Scientist: How does an antibody grip a surface rich in acidic side chains, which are costly to pull out of water? The site spans loops and helices of cytochrome c-556 from Agrobacterium fabrum, and the binder is an Fv, numbered sequentially along each chain.

Target: AGEVEKREGMMKQIGGSMGALAAISKGEKPFDAAAVKAAVTTISTNAKAFPDQFPVGSETGSAAAPAIWENFDDFKAKAAKLGTDADAVLANLPTDQAGVATAMKTLGADCGTCHQTYRLKK

Starting design: VH: QVQLVQSGAEVKKPGASVKVSCKASGYTFTNHKINWMRQAPGQGLEWMGWINPSDGGTTYADKFQGRVTFTLDTSISTAYMELSRLRSDDTAVYYCAREFGSQKLFAYWGQGTLVTVSS VL: DVVMTQSPLSLPVTLGQPASISCRSSQSLLDSSGKNYLHWYLQKPGQSPQLLIYLASKRVSGVPDRFSGSGSGTDFTLKISRVEAEDVGVYYCMQYGQNRATFGQGTKLEIK

Predicted complex (target, then binder):
Amino acid sequence: AGEVEKREGMMKQIGGSMGALAAISKGEKPFDAAAVKAAVTTISTNAKAFPDQFPVGSETGSAAAPAIWENFDDFKAKAAKLGTDADAVLANLPTDQAGVATAMKTLGADCGTCHQTYRLKK
Amino acid sequence: QVQLVQSGAEVKKPGASVKVSCKASGYTFTNHKINWMRQAPGQGLEWMGWINPSDGGTTYADKFQGRVTFTLDTSISTAYMELSRLRSDDTAVYYCAREFGSQKLFAYWGQGTLVTVSS
Amino acid sequence: DVVMTQSPLSLPVTLGQPASISCRSSQSLLDSSGKNYLHWYLQKPGQSPQLLIYLASKRVSGVPDRFSGSGSGTDFTLKISRVEAEDVGVYYCMQYGQNRATFGQGTKLEIK
Repeated sequence: AGEVEKREGMMKQIGGSMGALAAISKGEKPFDAAAVKAAVTTISTNAKAFPDQFPVGSETGSAAAPAIWENFDDFKAKAAKLGTDADAVLANLPTDQAGVATAMKTLGADCGTCHQTYRLKK
Repeated sequence: QVQLVQSGAEVKKPGASVKVSCKASGYTFTNHKINWMRQAPGQGLEWMGWINPSDGGTTYADKFQGRVTFTLDTSISTAYMELSRLRSDDTAVYYCAREFGSQKLFAYWGQGTLVTVSS
Repeated sequence: DVVMTQSPLSLPVTLGQPASISCRSSQSLLDSSGKNYLHWYLQKPGQSPQLLIYLASKRVSGVPDRFSGSGSGTDFTLKISRVEAEDVGVYYCMQYGQNRATFGQGTKLEIK
């Protein structure tokens, strides 16, 4: 119960953190090492927990793509890759705006790869 | 909603055949195997085998090999189980269930079809 | 064929007390990826079976957390921490290895 709300919340947390990183990488906000660390930590934590919110029986009553449950091992691997790549960023945090842009390129690609298969179009 | 709706109860004499239907809805029929189980009165569940709508492949439990046939009509998303040369100990409720392929489990079951074999 | 053996076959329990059901397979159900293809079903009186626990320990969405599964390889356990009246029925373990499924004999849980 509540898995749909939890996984939607997790995606909101990831999306908000990606937005914060984007604002820094574009120069809309100044570089802030603590803000970068917080955003990437949020991405890592949520990406790792995300598949746990997709148990059997949670596919009805939601807009989640059925492919998730049909290809669950691949879905898990894609979420894990985002988590692993976020951890790698945390291990070697950017020190400037250009470093944030580089990190975003990697993390954004991970998001896109998963969404191509597993996000329902609106 | 994934649904499996089975045909109604049947009464048959020994030696006859019975064909039970299982109409699926709420998903892409060809993506998932349909498994068949039965349960004699007061007894446990017994797996009979499966059919794969994507290619028509089947596997039958050894006990039923030679007496059971699984078929499909994909145009109406329906699987069929036919059991021949019926005996009184074939009296049972017969169930279909949709398989989750990667997890090899049955989360969605039909309502069951009682087949009574008596003279 | 993989043989699944459940014990006990009859389980009278006092309302509110714990219950435990054992399932043993004749072959290991653990695959190379670390998954145990062992599932638990409940058949309530007059109903079709319903999946409760899959891959030994994962709860289906909506199943209360008083239900838990554990075990690996050949020995598996289903536990109910506090039995409620709605838990009455027959519990089955099922393995699904090598494209062939087998059920245990069933455990009938009743309130005494």

Colleague: Charged groups generally need polar partners or continued access to water, while nonpolar patches favor burial. All the structures and binding effects here come from computation rather than measurement.

Scientist: What does light-chain Y37T, in CDR-L1, do?

Colleague: It scores level with the start, which remains our baseline. Neither side chain has a consistent target contact, and added packing elsewhere brings no net benefit.

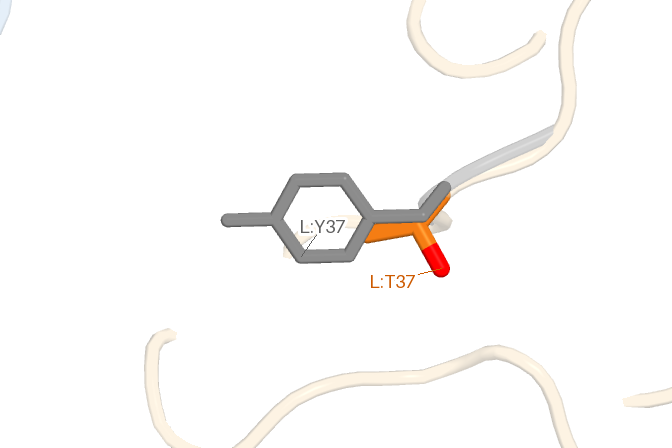
Light-chain Y37T, with the old side chain gray and the new one orange; target residues, blue in close-ups, are too distant to appear. These views use one predicted model apiece and draw its polar contacts as dashes; a bond that most other predictions lack is treated as absent in the text.

Scientist: And light-chain R59V, in CDR-L2?

Colleague: Predicted binding is about the same, so arginine stays. Both residues only graze target P55. Elsewhere, heavy-chain Y108 loses its hydrogen bond to target E59, while gains include one from heavy-chain Q1 to target T60.

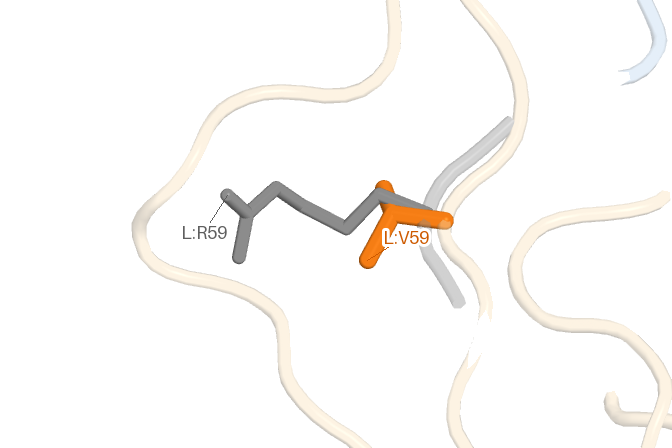
Light-chain R59V, with no target residue near enough to draw.

Scientist: What about a positive charge in CDR-H1, with heavy-chain N31K?

Colleague: It is predicted to boost binding slightly and becomes the baseline. Asparagine hardly reaches target E70, whereas the longer lysine forms a salt bridge with it, a plausible source of the gain. Heavy-chain F100 also picks up packing against target E59 and W69.

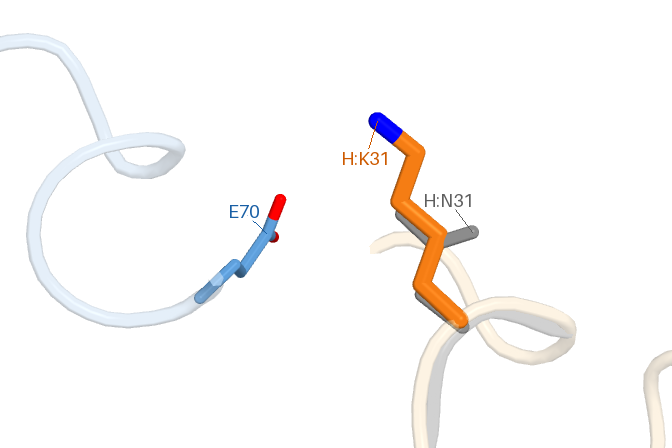
Heavy-chain N31K beside target E70.

Scientist: How does heavy-chain F100Y fare in CDR-H3?

Colleague: The predicted effect is neutral, so phenylalanine stays. It rests against target V56, E59 and W69. Tyrosine keeps the V56 and W69 packing and hydrogen-bonds to E59, but that bond may only repay the cost of displacing water.

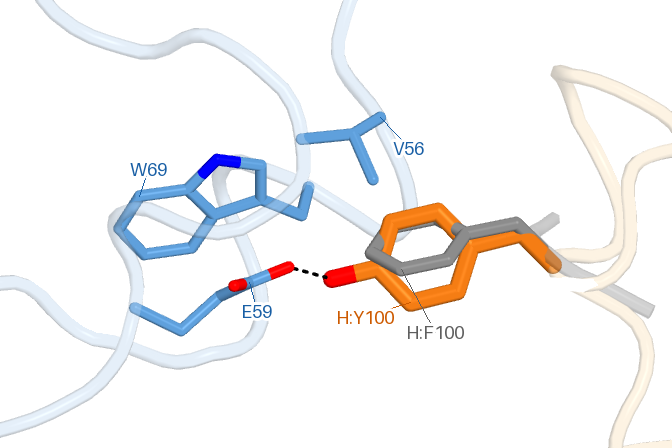
Heavy-chain F100Y with target V56, E59 and W69.

Scientist: What happens with light-chain Y54K, in the framework?

Colleague: It scores far below the baseline and is dropped. Tyrosine lies against target P55 and V56 and hydrogen-bonds to the V56 backbone. Lysine probably cannot replace that flat, polar-tipped ring, though this complex is too uncertain for its contacts to be read.

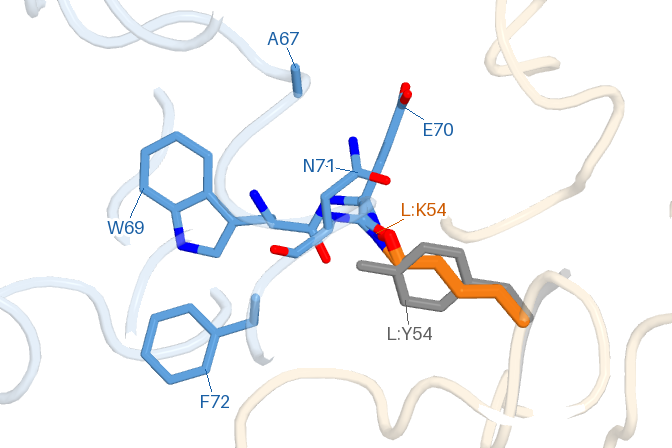
Light-chain Y54K, with the old binder overlaid on the new pose and target A67, W69, E70, N71 and F72 drawn.

Scientist: And heavy-chain F100Q?

Colleague: It scores about even and is not kept. Glutamine trades the ring's packing for a hydrogen bond to the target W69 backbone. Heavy-chain S102 also bonds to that backbone and meets target E70, while heavy-chain L105 leaves target V56. Polar gains may offset the lost packing.

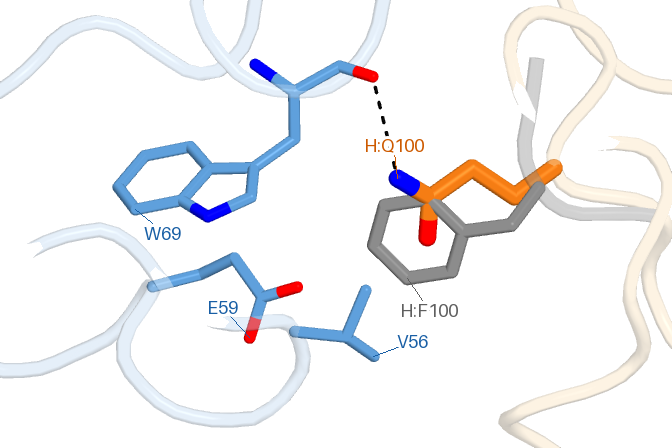
Heavy-chain F100Q near target V56, E59 and W69.

Scientist: What does heavy-chain Y108K do in CDR-H3?

Colleague: Predicted binding hardly moves, and the baseline stands. Tyrosine's hydrogen bond to target E59 disappears, and lysine finds no lasting partner. The heavy chain also loses the K31 salt bridge and some F100 packing, while its S102 bonds to the target W69 backbone. The contacts don't explain why the losses cost so little.

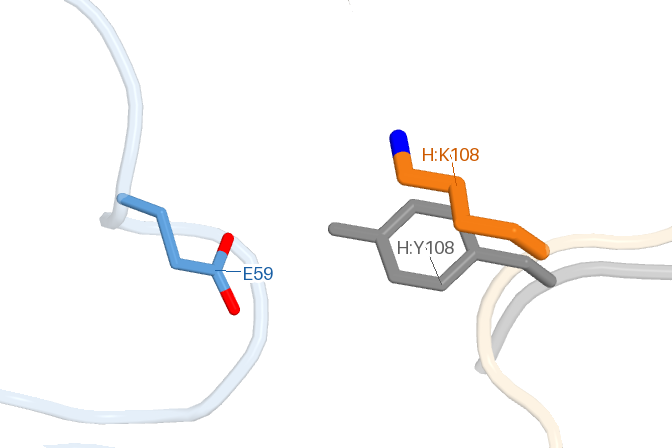
Heavy-chain Y108K beside target E59.

Scientist: How about a larger ring, with heavy-chain F100W?

Colleague: That variant is predicted to bind more weakly and is set aside. Tryptophan still meets target E59 and W69 and adds a bond to the W69 backbone, but both it and heavy-chain L105 lose target V56. The heavy-chain K31 salt bridge goes too, suggesting that the bulk disturbs the fit.

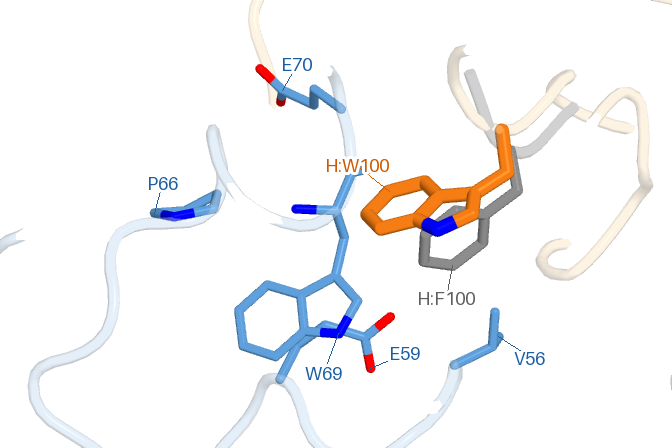
Heavy-chain F100W with target V56, E59, P66, W69 and E70.

Scientist: And heavy-chain S102T, in the same loop?

Colleague: This step scores alongside the baseline, so serine stays. Either residue just brushes target E70, leaving the extra methyl little apparent role. Heavy-chain Y108 gains packing with target T60, while heavy-chain H32 loses it with target E70.

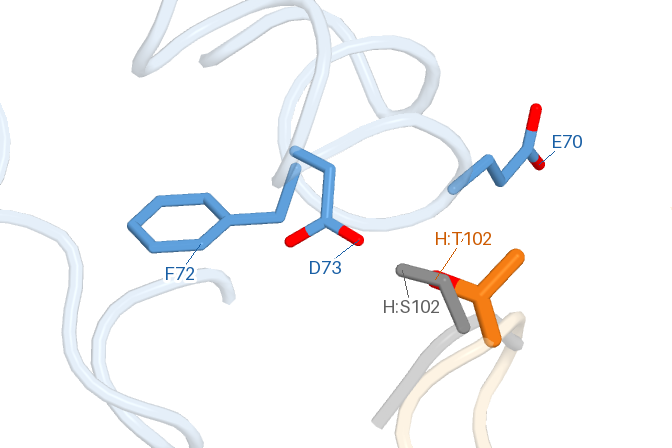
Heavy-chain S102T near target E70, F72 and D73.

Scientist: What comes of heavy-chain H32Y, in CDR-H1?

Colleague: The predicted effect is negligible, and histidine remains. Both rings lean on target E70, and tyrosine adds a hydrogen bond to it. Water may satisfy that carboxylate equally well.

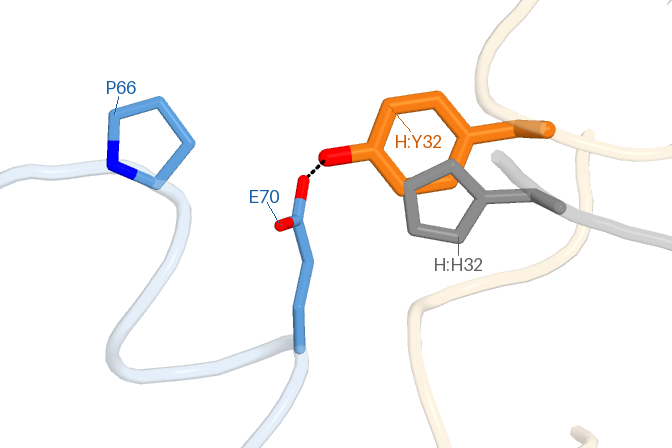
Heavy-chain H32Y with target P66 and E70.

Scientist: What about light-chain V60A, in CDR-L2?

Colleague: It is predicted to diminish binding, so valine stays. Valine only skims target V56 and G57, as alanine does P55 and V56. The cost may be indirect: despite new contacts elsewhere, heavy-chain K31 and H32 lose their hold on target E70, and heavy-chain F100 leaves target E59.

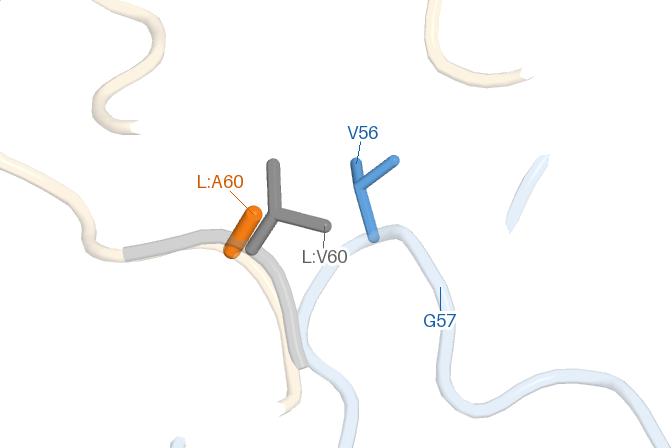
Light-chain V60A beside target V56 and G57.

Scientist: And heavy-chain A107Y, in CDR-H3?

Colleague: It scores slightly above the baseline and is carried forward. Alanine scarcely reaches target V56, while tyrosine covers both V56 and G57. Glycine leaves its backbone accessible, which probably suits a flat ring.

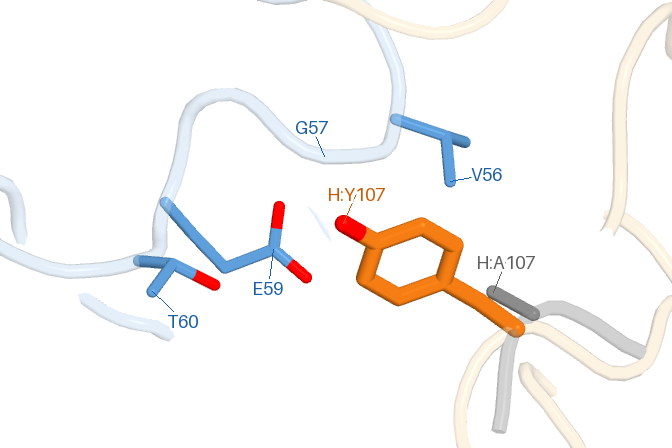
Heavy-chain A107Y with target V56, G57, E59 and T60.

Scientist: What does heavy-chain G101P do to that CDR?

Colleague: The predicted effect is positive, and proline joins the baseline. Glycine has no stable contact, and proline only brushes target W69 and E70. However, heavy-chain S102 now nestles against target F72 and bonds to its backbone, and heavy-chain K31 gains packing with target E70. Proline restricts the backbone, so it may hold its neighbors in a useful shape.

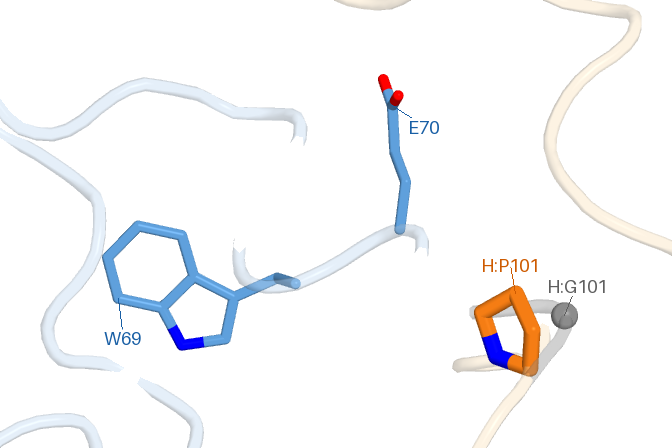
Heavy-chain G101P near target W69 and E70.

Scientist: How does light-chain S61Y fare in CDR-L2?

Colleague: This variant is predicted to bind more tightly and becomes the baseline. Serine's hydrogen bond to target E3 gives way to ring packing against E3 and P55. Contact with target G57 and S58 persists, as does the backbone-to-backbone bond with V56. Broader coverage seems to outweigh the lost bond, and heavy-chain H32 also settles against target E70.

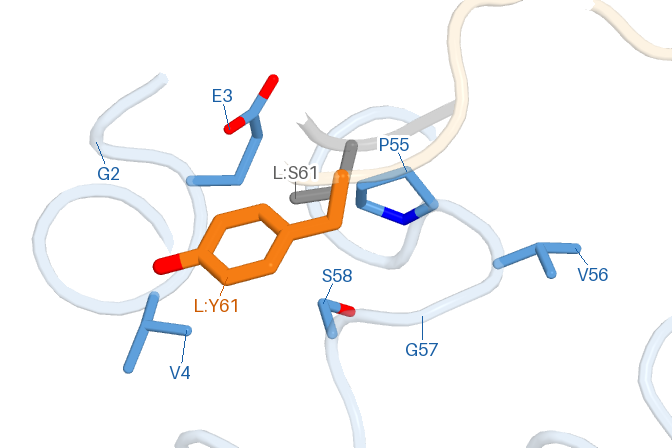
Light-chain S61Y with target G2 through V4 and P55 through S58.

Scientist: What about a negative charge in CDR-H3, with heavy-chain S102D?

Colleague: It is predicted to boost binding slightly, and it is kept. Like serine, aspartate bonds to the backbone of target F72 and D73 and rests against D73. Yet it loses F72 packing and sits near D73's like charge, while heavy-chain H32 leaves target E70. A carboxylate may accept backbone hydrogen bonds better, but the contacts alone don't explain the gain.

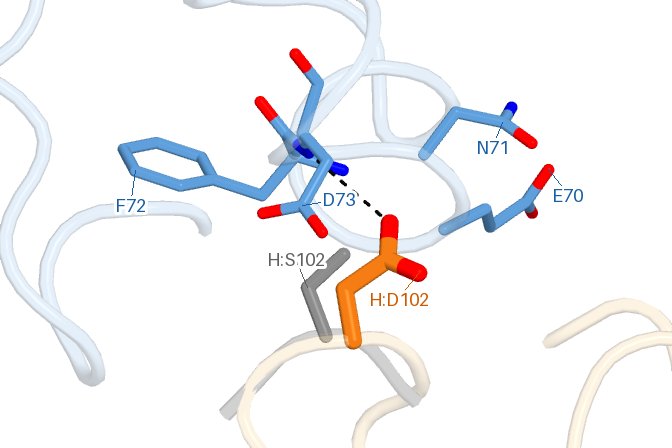
Heavy-chain S102D with target E70, N71, F72 and D73.

Scientist: And heavy-chain T28I, in CDR-H1?

Colleague: It scores level with the baseline and is left out. Threonine has no persistent contact, and isoleucine merely grazes target E70. New contacts between light-chain Y61 and target A1 bring no evident advantage.

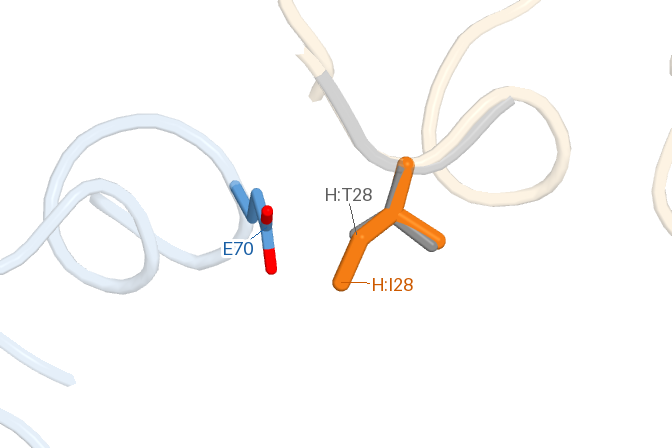
Heavy-chain T28I beside target E70.

Scientist: Which design ranks highest overall?

Colleague: The one combining heavy-chain N31K/G101P/S102D/A107Y with light-chain S61Y. It scores far above the start, and its predicted interface is moderately confident.

Its sequence: VH: QVQLVQSGAEVKKPGASVKVSCKASGYTFTKHKINWMRQAPGQGLEWMGWINPSDGGTTYADKFQGRVTFTLDTSISTAYMELSRLRSDDTAVYYCAREFPDQKLFYYWGQGTLVTVSS VL: DVVMTQSPLSLPVTLGQPASISCRSSQSLLDSSGKNYLHWYLQKPGQSPQLLIYLASKRVYGVPDRFSGSGSGTDFTLKISRVEAEDVGVYYCMQYGQNRATFGQGTKLEIK

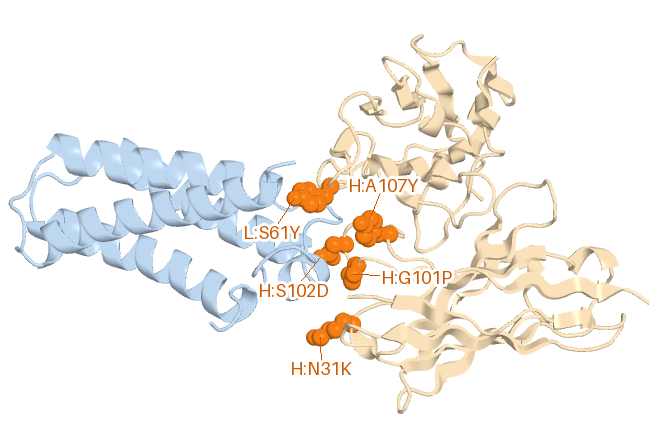
The whole final complex, with the target pale blue, the binder pale orange and side chains that differ from the start as orange spheres.

Scientist: So what does this target want from a binder?

Colleague: The predictions favor aromatic and nonpolar cover over the target loop from P55 to S58, especially V56. Light-chain Y54 and Y61 supply packing and bonds to the target backbone, while heavy-chain F100, L105 and Y107 add further packing.

Around target E70 to D73, they favor lysine at heavy-chain 31, proline at 101 and a backbone-bonding residue at 102, with aspartate slightly ahead of serine. Heavy-chain K31 ends up packed against target E70 without its earlier salt bridge, while light-chain K35 pairs with target D73. Heavy-chain Y108 bonds to target E59 but appears replaceable.

They disfavor lysine at light-chain 54, alanine at light-chain 60 and tryptophan at heavy-chain 100, where tyrosine and glutamine are tolerated. Even on this acidic surface, avoid assuming that another positive charge or hydrogen bond will improve predicted binding.